Side-chain replacements in a nanobody against a DjlA N-terminal domain protein

The target is a co-chaperone DjlA N-terminal domain-containing protein from Chromatiaceae: MSTLELTPYPDNSAEALLRVITLFIVSDGEVADGEVEILDDLGVFETLGVDHNRFAEVFDAYCDDLIAHAGTSRYVGLNDLEWIDAVLAPVTEVSRRRMLARVLLLVARADGHFADSELAIYRRILERWEIDLDSLAEAD

The starting binder is a nanobody of 114 residues: QVQLQESGGGLVQAGGSLRLSCAASGSISRNSIMGWYRQAPGKQREFVAISGRTVTKYAGSVKGRFTISRDNAKNTVYLQMNSLEPEDTAVYYCNVANIFNIYWGQGTQVTVSA

The predicted pose of the binder on its target:
């Protein structure tokens, strides 16, 4: 694994959070229909104070960064954990971590199923951010 | 603090119709997605339908037979279930979710006899 190249964003910035969302929704190589519309209906962009154009810029930068990374090394299986951890690292505030964990869960659940890649990334997110899944939802 | 109460479940013959209702008590963010999920015995809870501000989605197995609708003034979501089949038998759960909270109802039993 060579040096990771990620666009630098300030810790807990809207861009850092949007990049985590981007990692999740492109994890299997395709953006599923309706995922961006779900983000919109949840008010994610309003909450972060950004518009769709800014999200598109973060999305494109992530894809460029990933291509630059993949051209210097090969991912094994579903996850390059070093890459995932680097994307997660700028999000340090507990409240923002929990908000993102809910957003990702809702995006995945709206289509009825986690894709295998999405589930693996989601489990890593919960592990790295020390989030108990049950704490995000109402008790049974 | 939000509580969800489902109603409208029951026993119906195949080909029949039921209308489920779910009333939410308390304050709900305007950026909430409301929806229906179901769980048959021994199976995982599965998606049925959701309604957001702009998004309406259905599981493939119910598309064309079920219709979700909302009354935002009453904080109530409905599921009109037509052309019911025995395979639709399940406990139906109401869900209200946003980026701050996720709420589930207690469920209402729907039983479709052949």
């Amino acid at each position: 694994m060579s040096t990771l190249e990620l666009t630098p964003y300030p810790d807990n910035s809207a861009e850092a959070l949007l990049r985590v969302i981007t990692l999740f929704i492109v994890s299997d190589g395709e953006v599923a229909d309706g995922e961006v519309e779900i983000l919109d209906d949840l008010g994610v962009f309003e909450t972060l104070g950004v518009d769709h154009n800014r999200f598109a810029e973060v999305f494109d930068a992530y894809c460029d960064d990933l291509i630059a990374h993949a051209g210097t090394s090969r991912y094994v299986g579903l996850n390059d954990l070093e890459w995932i951890d680097a994307v997660l690292a700028p999000v340090t505030e507990v409240s923002r971590r929990r908000m993102l964990a809910r957003v990702l869960l809702l995006v995945a659940r709206a289509d009825g199923h986690f894709a295998d890649s999405e589930l693996a990334i989601y489990r890593r997110i919960l592990e790295r951010w020390e989030i108990d899944l049950d704490s995000l939802a109402e008790a049974d | 603090q939000v509580q969800l109460q489902e109603s409208g479940g029951g026993l119906v013959q195949a080909g029949g119709s039921l209308r489920l209702s779910c009333a939410a008590s308390g304050s709900i963010s305007r950026n909430s997605i409301m929806g229906w999920y179901r769980q048959a015995p021994g199976k995982q809870r599965e998606f049925v339908a959701i309604s957001g501000r702009t998004v309406t989605k259905y599981a493939g197995s119910v598309k064309g037979r079920f219709t979700i609708s909302r009354d935002n003034a009453k904080n109530t979501v409905y599921l009109q279930m037509n052309s019911l089949e025995p395979e639709d038998t399940a406990v139906y759960y109401c869900n209200v979710a946003n980026i701050f909270n996720i709420y589930w109802g207690q469920g209402t039993q729907v039983t479709v006899s052949a």

All structures and binding outcomes here are computed predictions, not measurements. Residues are numbered sequentially along each chain, without an antibody numbering scheme.

The site is mostly helical. One stretch of the target carries acidic Glu37, Asp40, Asp41 and Glu46 around nonpolar Ile38 and Leu42, and meets the binder's CDR1 and CDR2 loops. A second presents Met99, Arg102, Val103 and Leu106 to CDR3, and Ala110 and Asp111 to CDR2. Each trial is made from, and compared with, the best design so far, called the reference.

Trial 1 makes F100L in CDR3, and predicted engagement is comparable to the reference, so it is not kept. Both phenylalanine and leucine hydrogen-bond to target Arg102 through their backbone, which suggests that the ring contributes little.

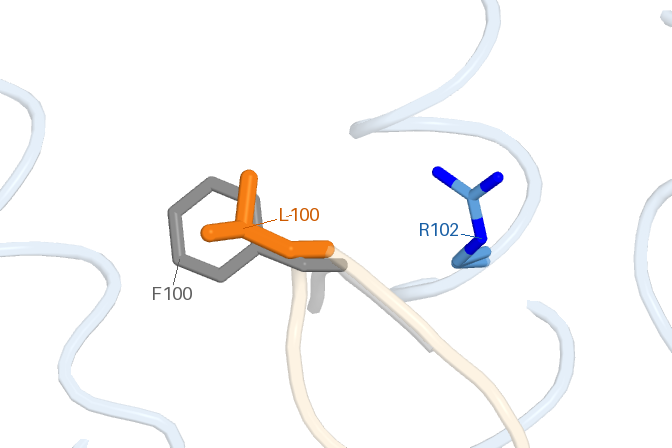
F100L beside target Arg102, with the old side chain gray, the new one orange and target residues blue. In every panel, a dashed line is a polar contact in that particular model; the description keeps to bonds found in a majority of the models.

Trial 2, I50W in CDR2, weakens predicted binding. Binder Ile50 rests against target Ala110, and tryptophan reaches Leu106 as well. Binder Asn101 gains contact with target Ala139, but binder Lys57 loses its hydrogen bond to the target's Asp33 backbone, and binder Ile102 leaves target Ala137. The bulky ring may shift the neighbouring loops.

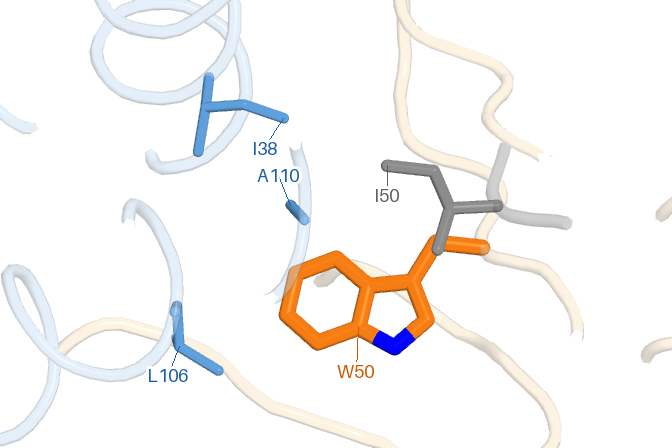
I50W with target Ile38, Leu106 and Ala110.

Trial 3 combines T54Y and V55R in CDR2, which lowers computed affinity. Binder Thr54 and Val55 both hydrogen-bond to target Asp41 through their backbones, and the threonine hydroxyl joins in. Tyr54 lies against target Asp40 and Asp41 but keeps only the backbone bond. Arg55 forms a salt bridge with target Glu37 and bonds to the Gly34 backbone, while releasing Asp41. The thinner network around Asp41 may outweigh these gains, though neither replacement is tested alone.

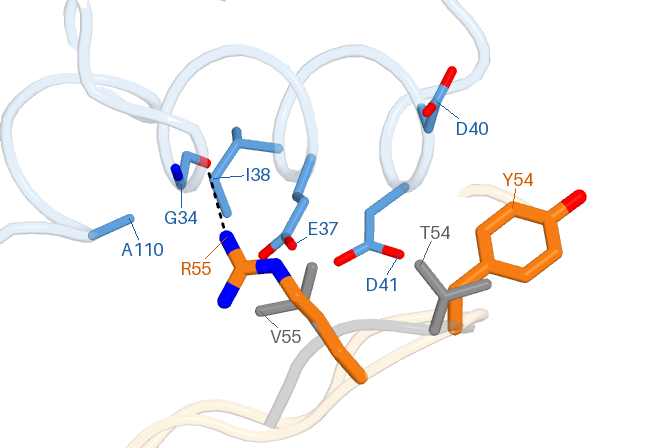
T54Y and V55R with target Gly34, Glu37, Asp40 and Asp41.

Trial 4 pairs G52F in CDR2 with I102P in CDR3, and is expected to bind far more loosely. In the reference, binder Gly52 grazes target Asp41 and binder Ile102 contacts target Ala137. The variant cannot be placed reliably, so its contacts are unknown. A ring in place of glycine could crowd CDR2, or proline could distort CDR3.

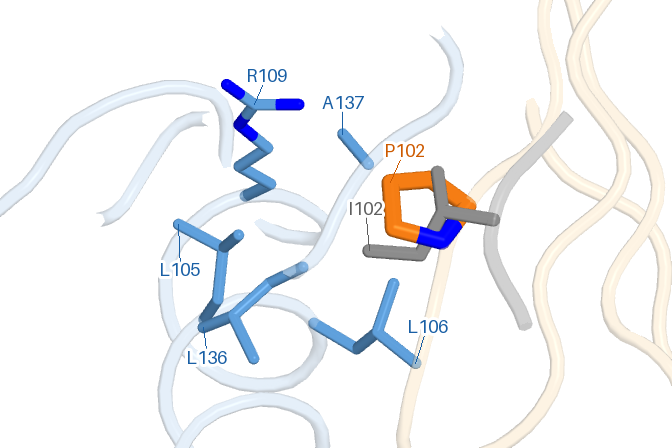
I102P, overlaid on the reference pose, with target Leu105, Leu106, Arg109, Leu136 and Ala137.

Trial 5, N98G in CDR3, leaves predicted affinity flat and is not kept. Either residue only skims target Leu42, Arg102 and Leu106. Binder Asn31 loses its hydrogen bond to target Glu46 at no evident cost.

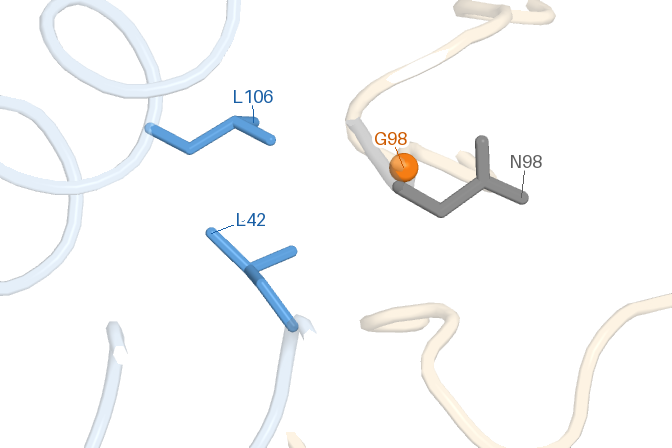
N98G with target Leu42 and Leu106.

Trial 6 combines N98G with F100Y, and modelled engagement is comparable to the reference. Binder position 98 stays marginal, while Tyr100 loses the backbone bond to target Arg102 and only brushes that residue and Thr47. That bond therefore seems dispensable here. The starting design remains the reference.

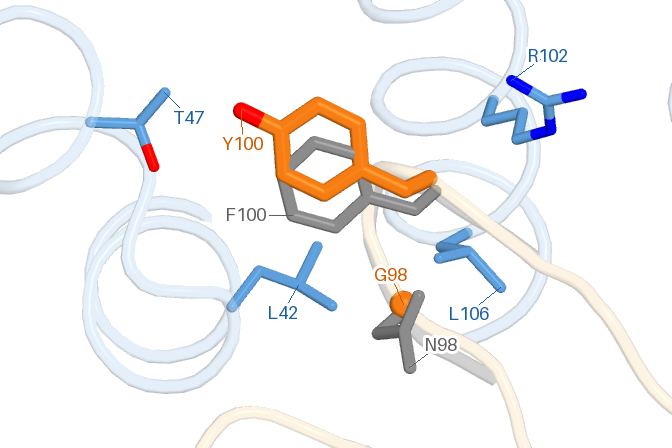
N98G and F100Y with target Leu42, Thr47, Arg102 and Leu106.

Trial 7, K57R in CDR2, strengthens predicted binding and becomes the reference. The salt bridge to target Asp111 persists, while the hydrogen bond moves from the target backbone at Asp33 to that at Ala110. Arginine's broad guanidinium group may be better able to engage a carboxylate and an adjacent carbonyl together. Binder Ile102 loses contact with target Ala137.

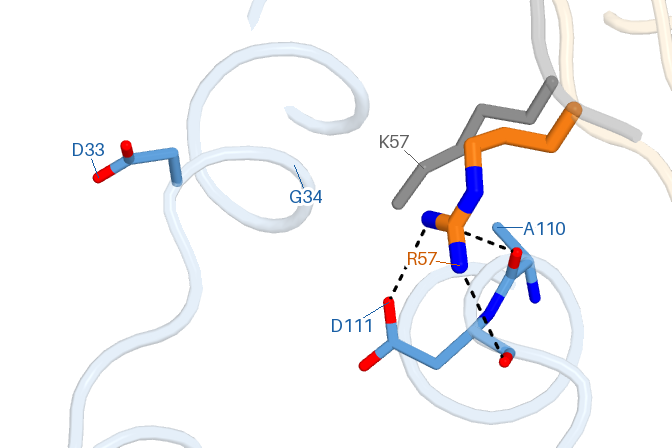
K57R with target Asp33, Gly34, Ala110 and Asp111.

Trial 8 makes R57Y, which lowers computed affinity. Tyrosine lies against target Ile38, Ala110 and Asp111 but forms neither the salt bridge nor the hydrogen bond. New contacts elsewhere, including a backbone bond from binder Ile99 to target Arg102, do not compensate. A positive charge appears to suit this spot better than an aromatic surface.

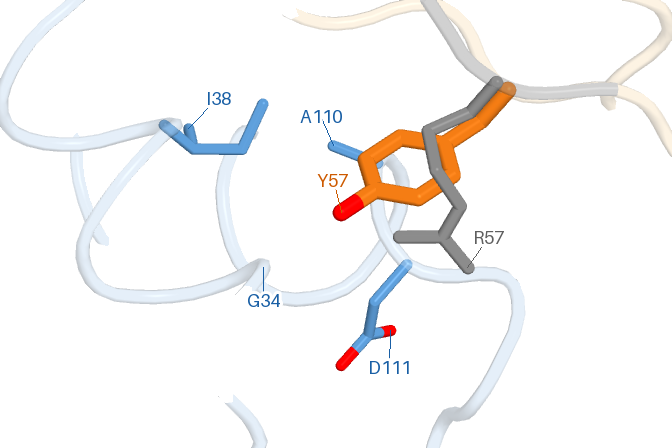
R57Y with target Gly34, Ile38, Ala110 and Asp111.

Trial 9, N98D, is predicted to be indistinguishable from the reference and is set aside. Like asparagine, aspartate has only glancing contact with target Leu42, Arg102 and Leu106, and it does not pair with the arginine. Binder Arg53 loses a salt bridge to target Asp41, while binder Ile99 and Asn101 pick up target Leu42 and Ala139, respectively.

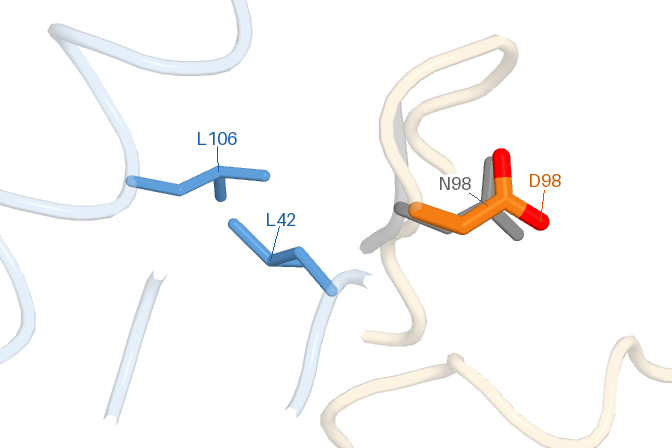
N98D with target Leu42 and Leu106.

Trial 10, F100M, leaves predicted affinity level and the reference unchanged. Methionine retains the backbone bond to target Arg102, and binder Ile99 adds its own. Binder Arg53 trades its salt bridge with target Asp41 for simple packing. Again, the side chain at position 100 seems to matter little.

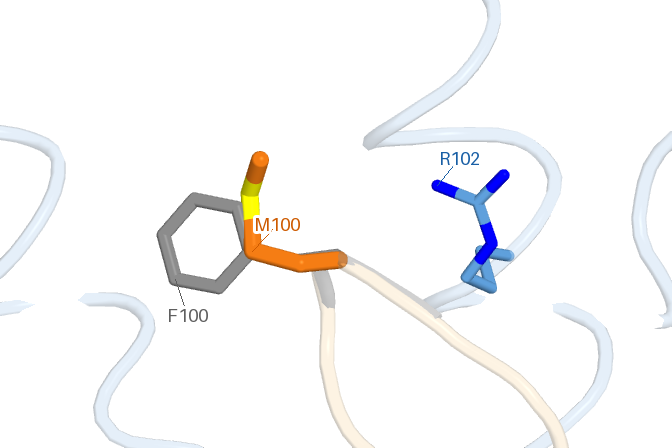
F100M with target Arg102.

Trial 11 combines R53F in CDR2 with I99S in CDR3, and modelled engagement is greatly reduced. Phe53 keeps a backbone bond to target Asp41 but loses arginine's salt bridge to it and the hydrogen bond to the Asp40 backbone. Binder Ile99 sits against target Thr47, Met99 and Val103, whereas the small, polar serine reaches only Met99. Lost charge pairing and lost nonpolar packing are both plausible causes, and the trial cannot separate them.

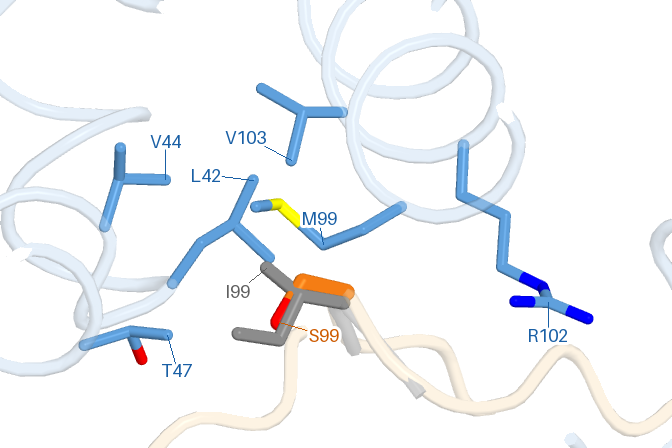
I99S with target Thr47, Met99, Arg102 and Val103.

Trial 12, I33L in CDR1, strengthens predicted binding and is carried forward with K57R. Isoleucine contacts target Ile38 and Leu42, and leucine only Leu42. Binder Asn101 gains target Ala139, and binder Arg53 loses its salt bridge to target Asp41. These contacts do not explain the gain, although leucine's different branching may fit this nonpolar patch more comfortably.

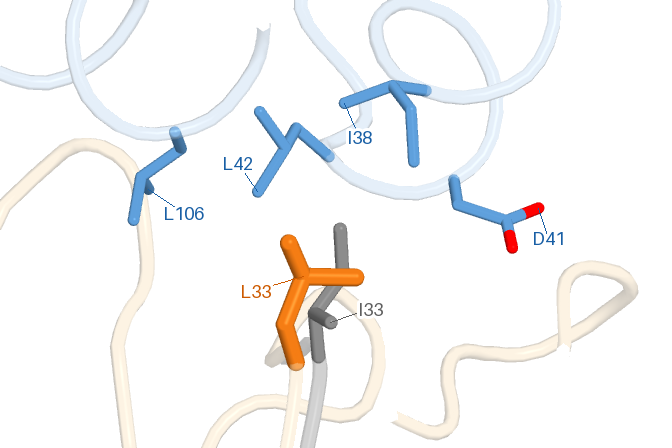
I33L with target Ile38, Asp41, Leu42 and Leu106.

Trial 13 makes A97G and N101S in CDR3, which raises computed affinity, and both enter the reference. Binder Ala97 had rested on target Leu106 and binder Asn101 on target Ala139, while their smaller successors make only faint contact. Elsewhere, binder Leu33 now reaches target Ile38, and binder Arg53 forms a salt bridge with target Glu46. Trimming CDR3 may let the other loops settle closer, but neither replacement can be credited alone.

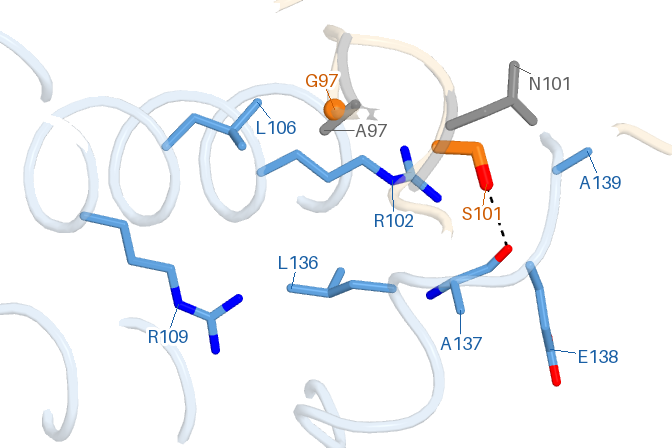
A97G and N101S with target Arg102, Leu106 and Leu136 to Ala139.

Trial 14, S101D, is expected to bind about as tightly as the reference and is not kept. Serine lies loosely beside target Arg102 and Leu136 to Ala139. Aspartate skims only Arg102 and Leu136 and forms no salt bridge, consistent with a peripheral position.

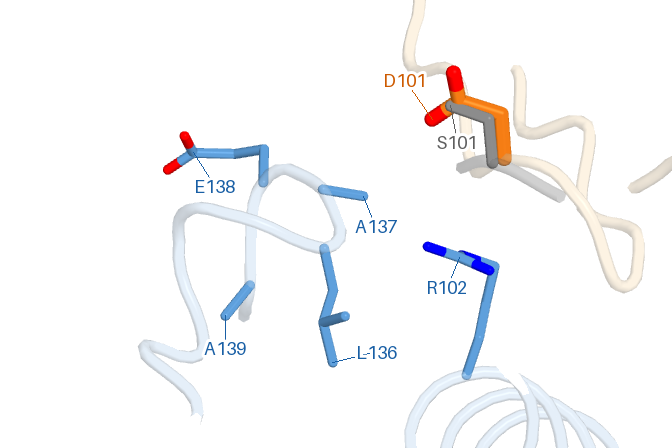
S101D with target Arg102 and Leu136 to Ala139.

Trial 15, L33V, brings predicted affinity down. Valine keeps contact with target Leu42 but not Ile38. Binder Arg53 also loses its salt bridge to target Glu46, binder Val55 its packing against target Asp41, and binder Arg57 a hydrogen bond it now makes to the target's Gly34 backbone. The shorter side chain may alter how CDR2 sits.

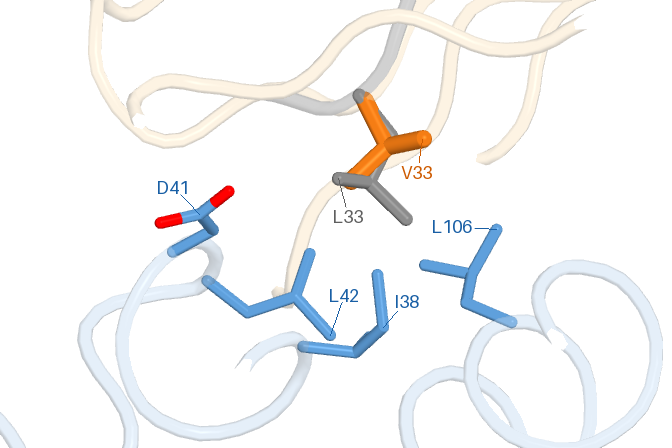
L33V with target Ile38, Asp41, Leu42 and Leu106.

Trial 16 makes L33K, and modelled engagement is greatly reduced. No dependable bound arrangement emerges. Leucine lies against target Ile38 and Leu42, so the likely cost is burying a charge on nonpolar surface, despite the acidic residues nearby.

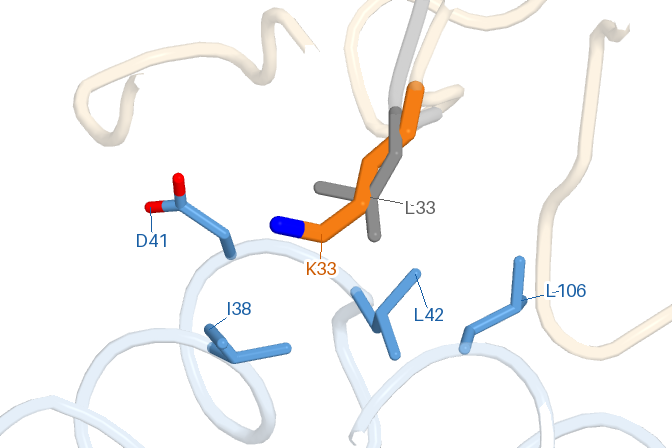
L33K with target Ile38, Asp41, Leu42 and Leu106.

Trial 17, L33V with T54I, weakens predicted binding severely. Valine again misses target Ile38, and binder Arg53 and Val55 lose contacts along the acidic helix. Ile54 touches target Glu37, Asp40 and Asp41 and keeps its backbone bond, but has no hydroxyl to offer Asp41. Since L33V alone costs less, the threonine's hydrogen bond probably matters, at least in this background.

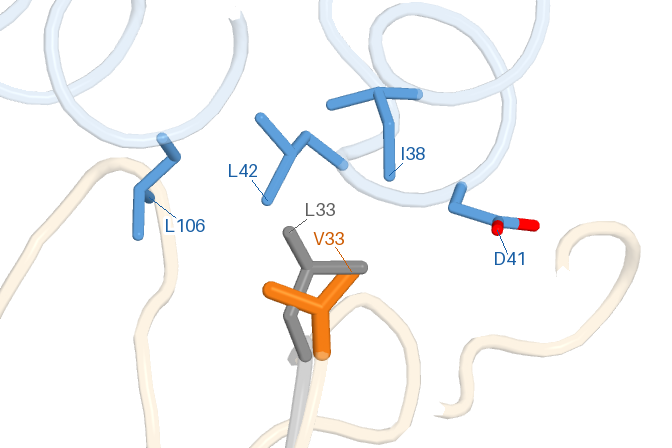
L33V with target Ile38, Asp41, Leu42 and Leu106.

Trial 18 makes L33F, which sharply lowers computed affinity. The ring contacts target Ile38 and Asp41 but leaves Leu42. Binder Arg53 loses its salt bridge to target Glu46, and binder Arg57 its hold on target Gly34. Phenylalanine appears too bulky, which suggests that shape matters here as well as hydrophobicity.

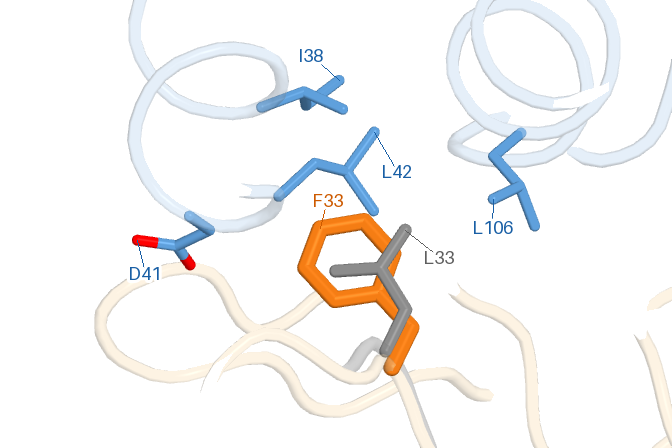
L33F with target Ile38, Asp41, Leu42 and Leu106.

The best design is that of trial 13, carrying I33L, K57R, A97G and N101S. It is predicted to bind far better than the start, with a confidently modelled interface. Its sequence is: QVQLQESGGGLVQAGGSLRLSCAASGSISRNSLMGWYRQAPGKQREFVAISGRTVTRYAGSVKGRFTISRDNAKNTVYLQMNSLEPEDTAVYYCNVGNIFSIYWGQGTQVTVSA

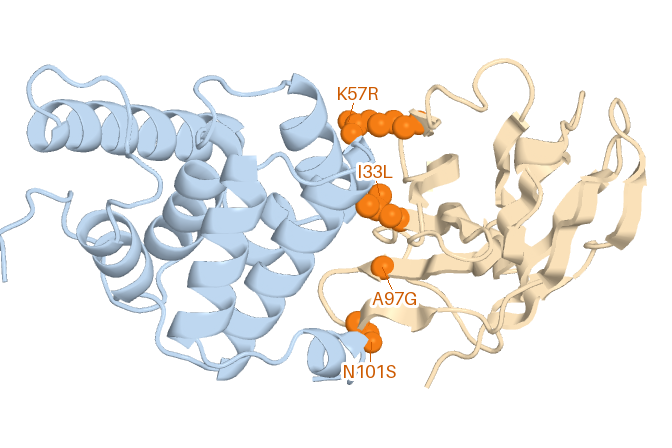
The final complex, with the target pale blue, the binder pale orange and side chains that differ from the start as orange spheres.

The predictions favor a binder that meets the target's acidic residues with positive charges and hydrogen bonds from CDR2. In the best design, binder Arg57 pairs with target Glu37 and Asp111, and binder Arg53 with target Glu46. The binder's Thr54 hydroxyl and the backbone of positions 53 to 55 hold target Asp41. On the nonpolar patches, the predictions favor medium aliphatic side chains: leucine at binder position 33 against target Ile38 and Leu42, and isoleucine at binder position 99 against target Thr47, Met99 and Val103. Support for Arg53 and Ile99 comes from their contacts and a joint replacement only.

Small residues at binder positions 97 and 101 are favored as a pair, while positions 98 and 100 tolerate every replacement tried. The predictions disfavor a shorter, charged or aromatic residue at 33, tryptophan at 50, tyrosine at 57, the combination of phenylalanine at 52 with proline at 102, and replacements at 54 and 55 that give up hydrogen bonds to target Asp41.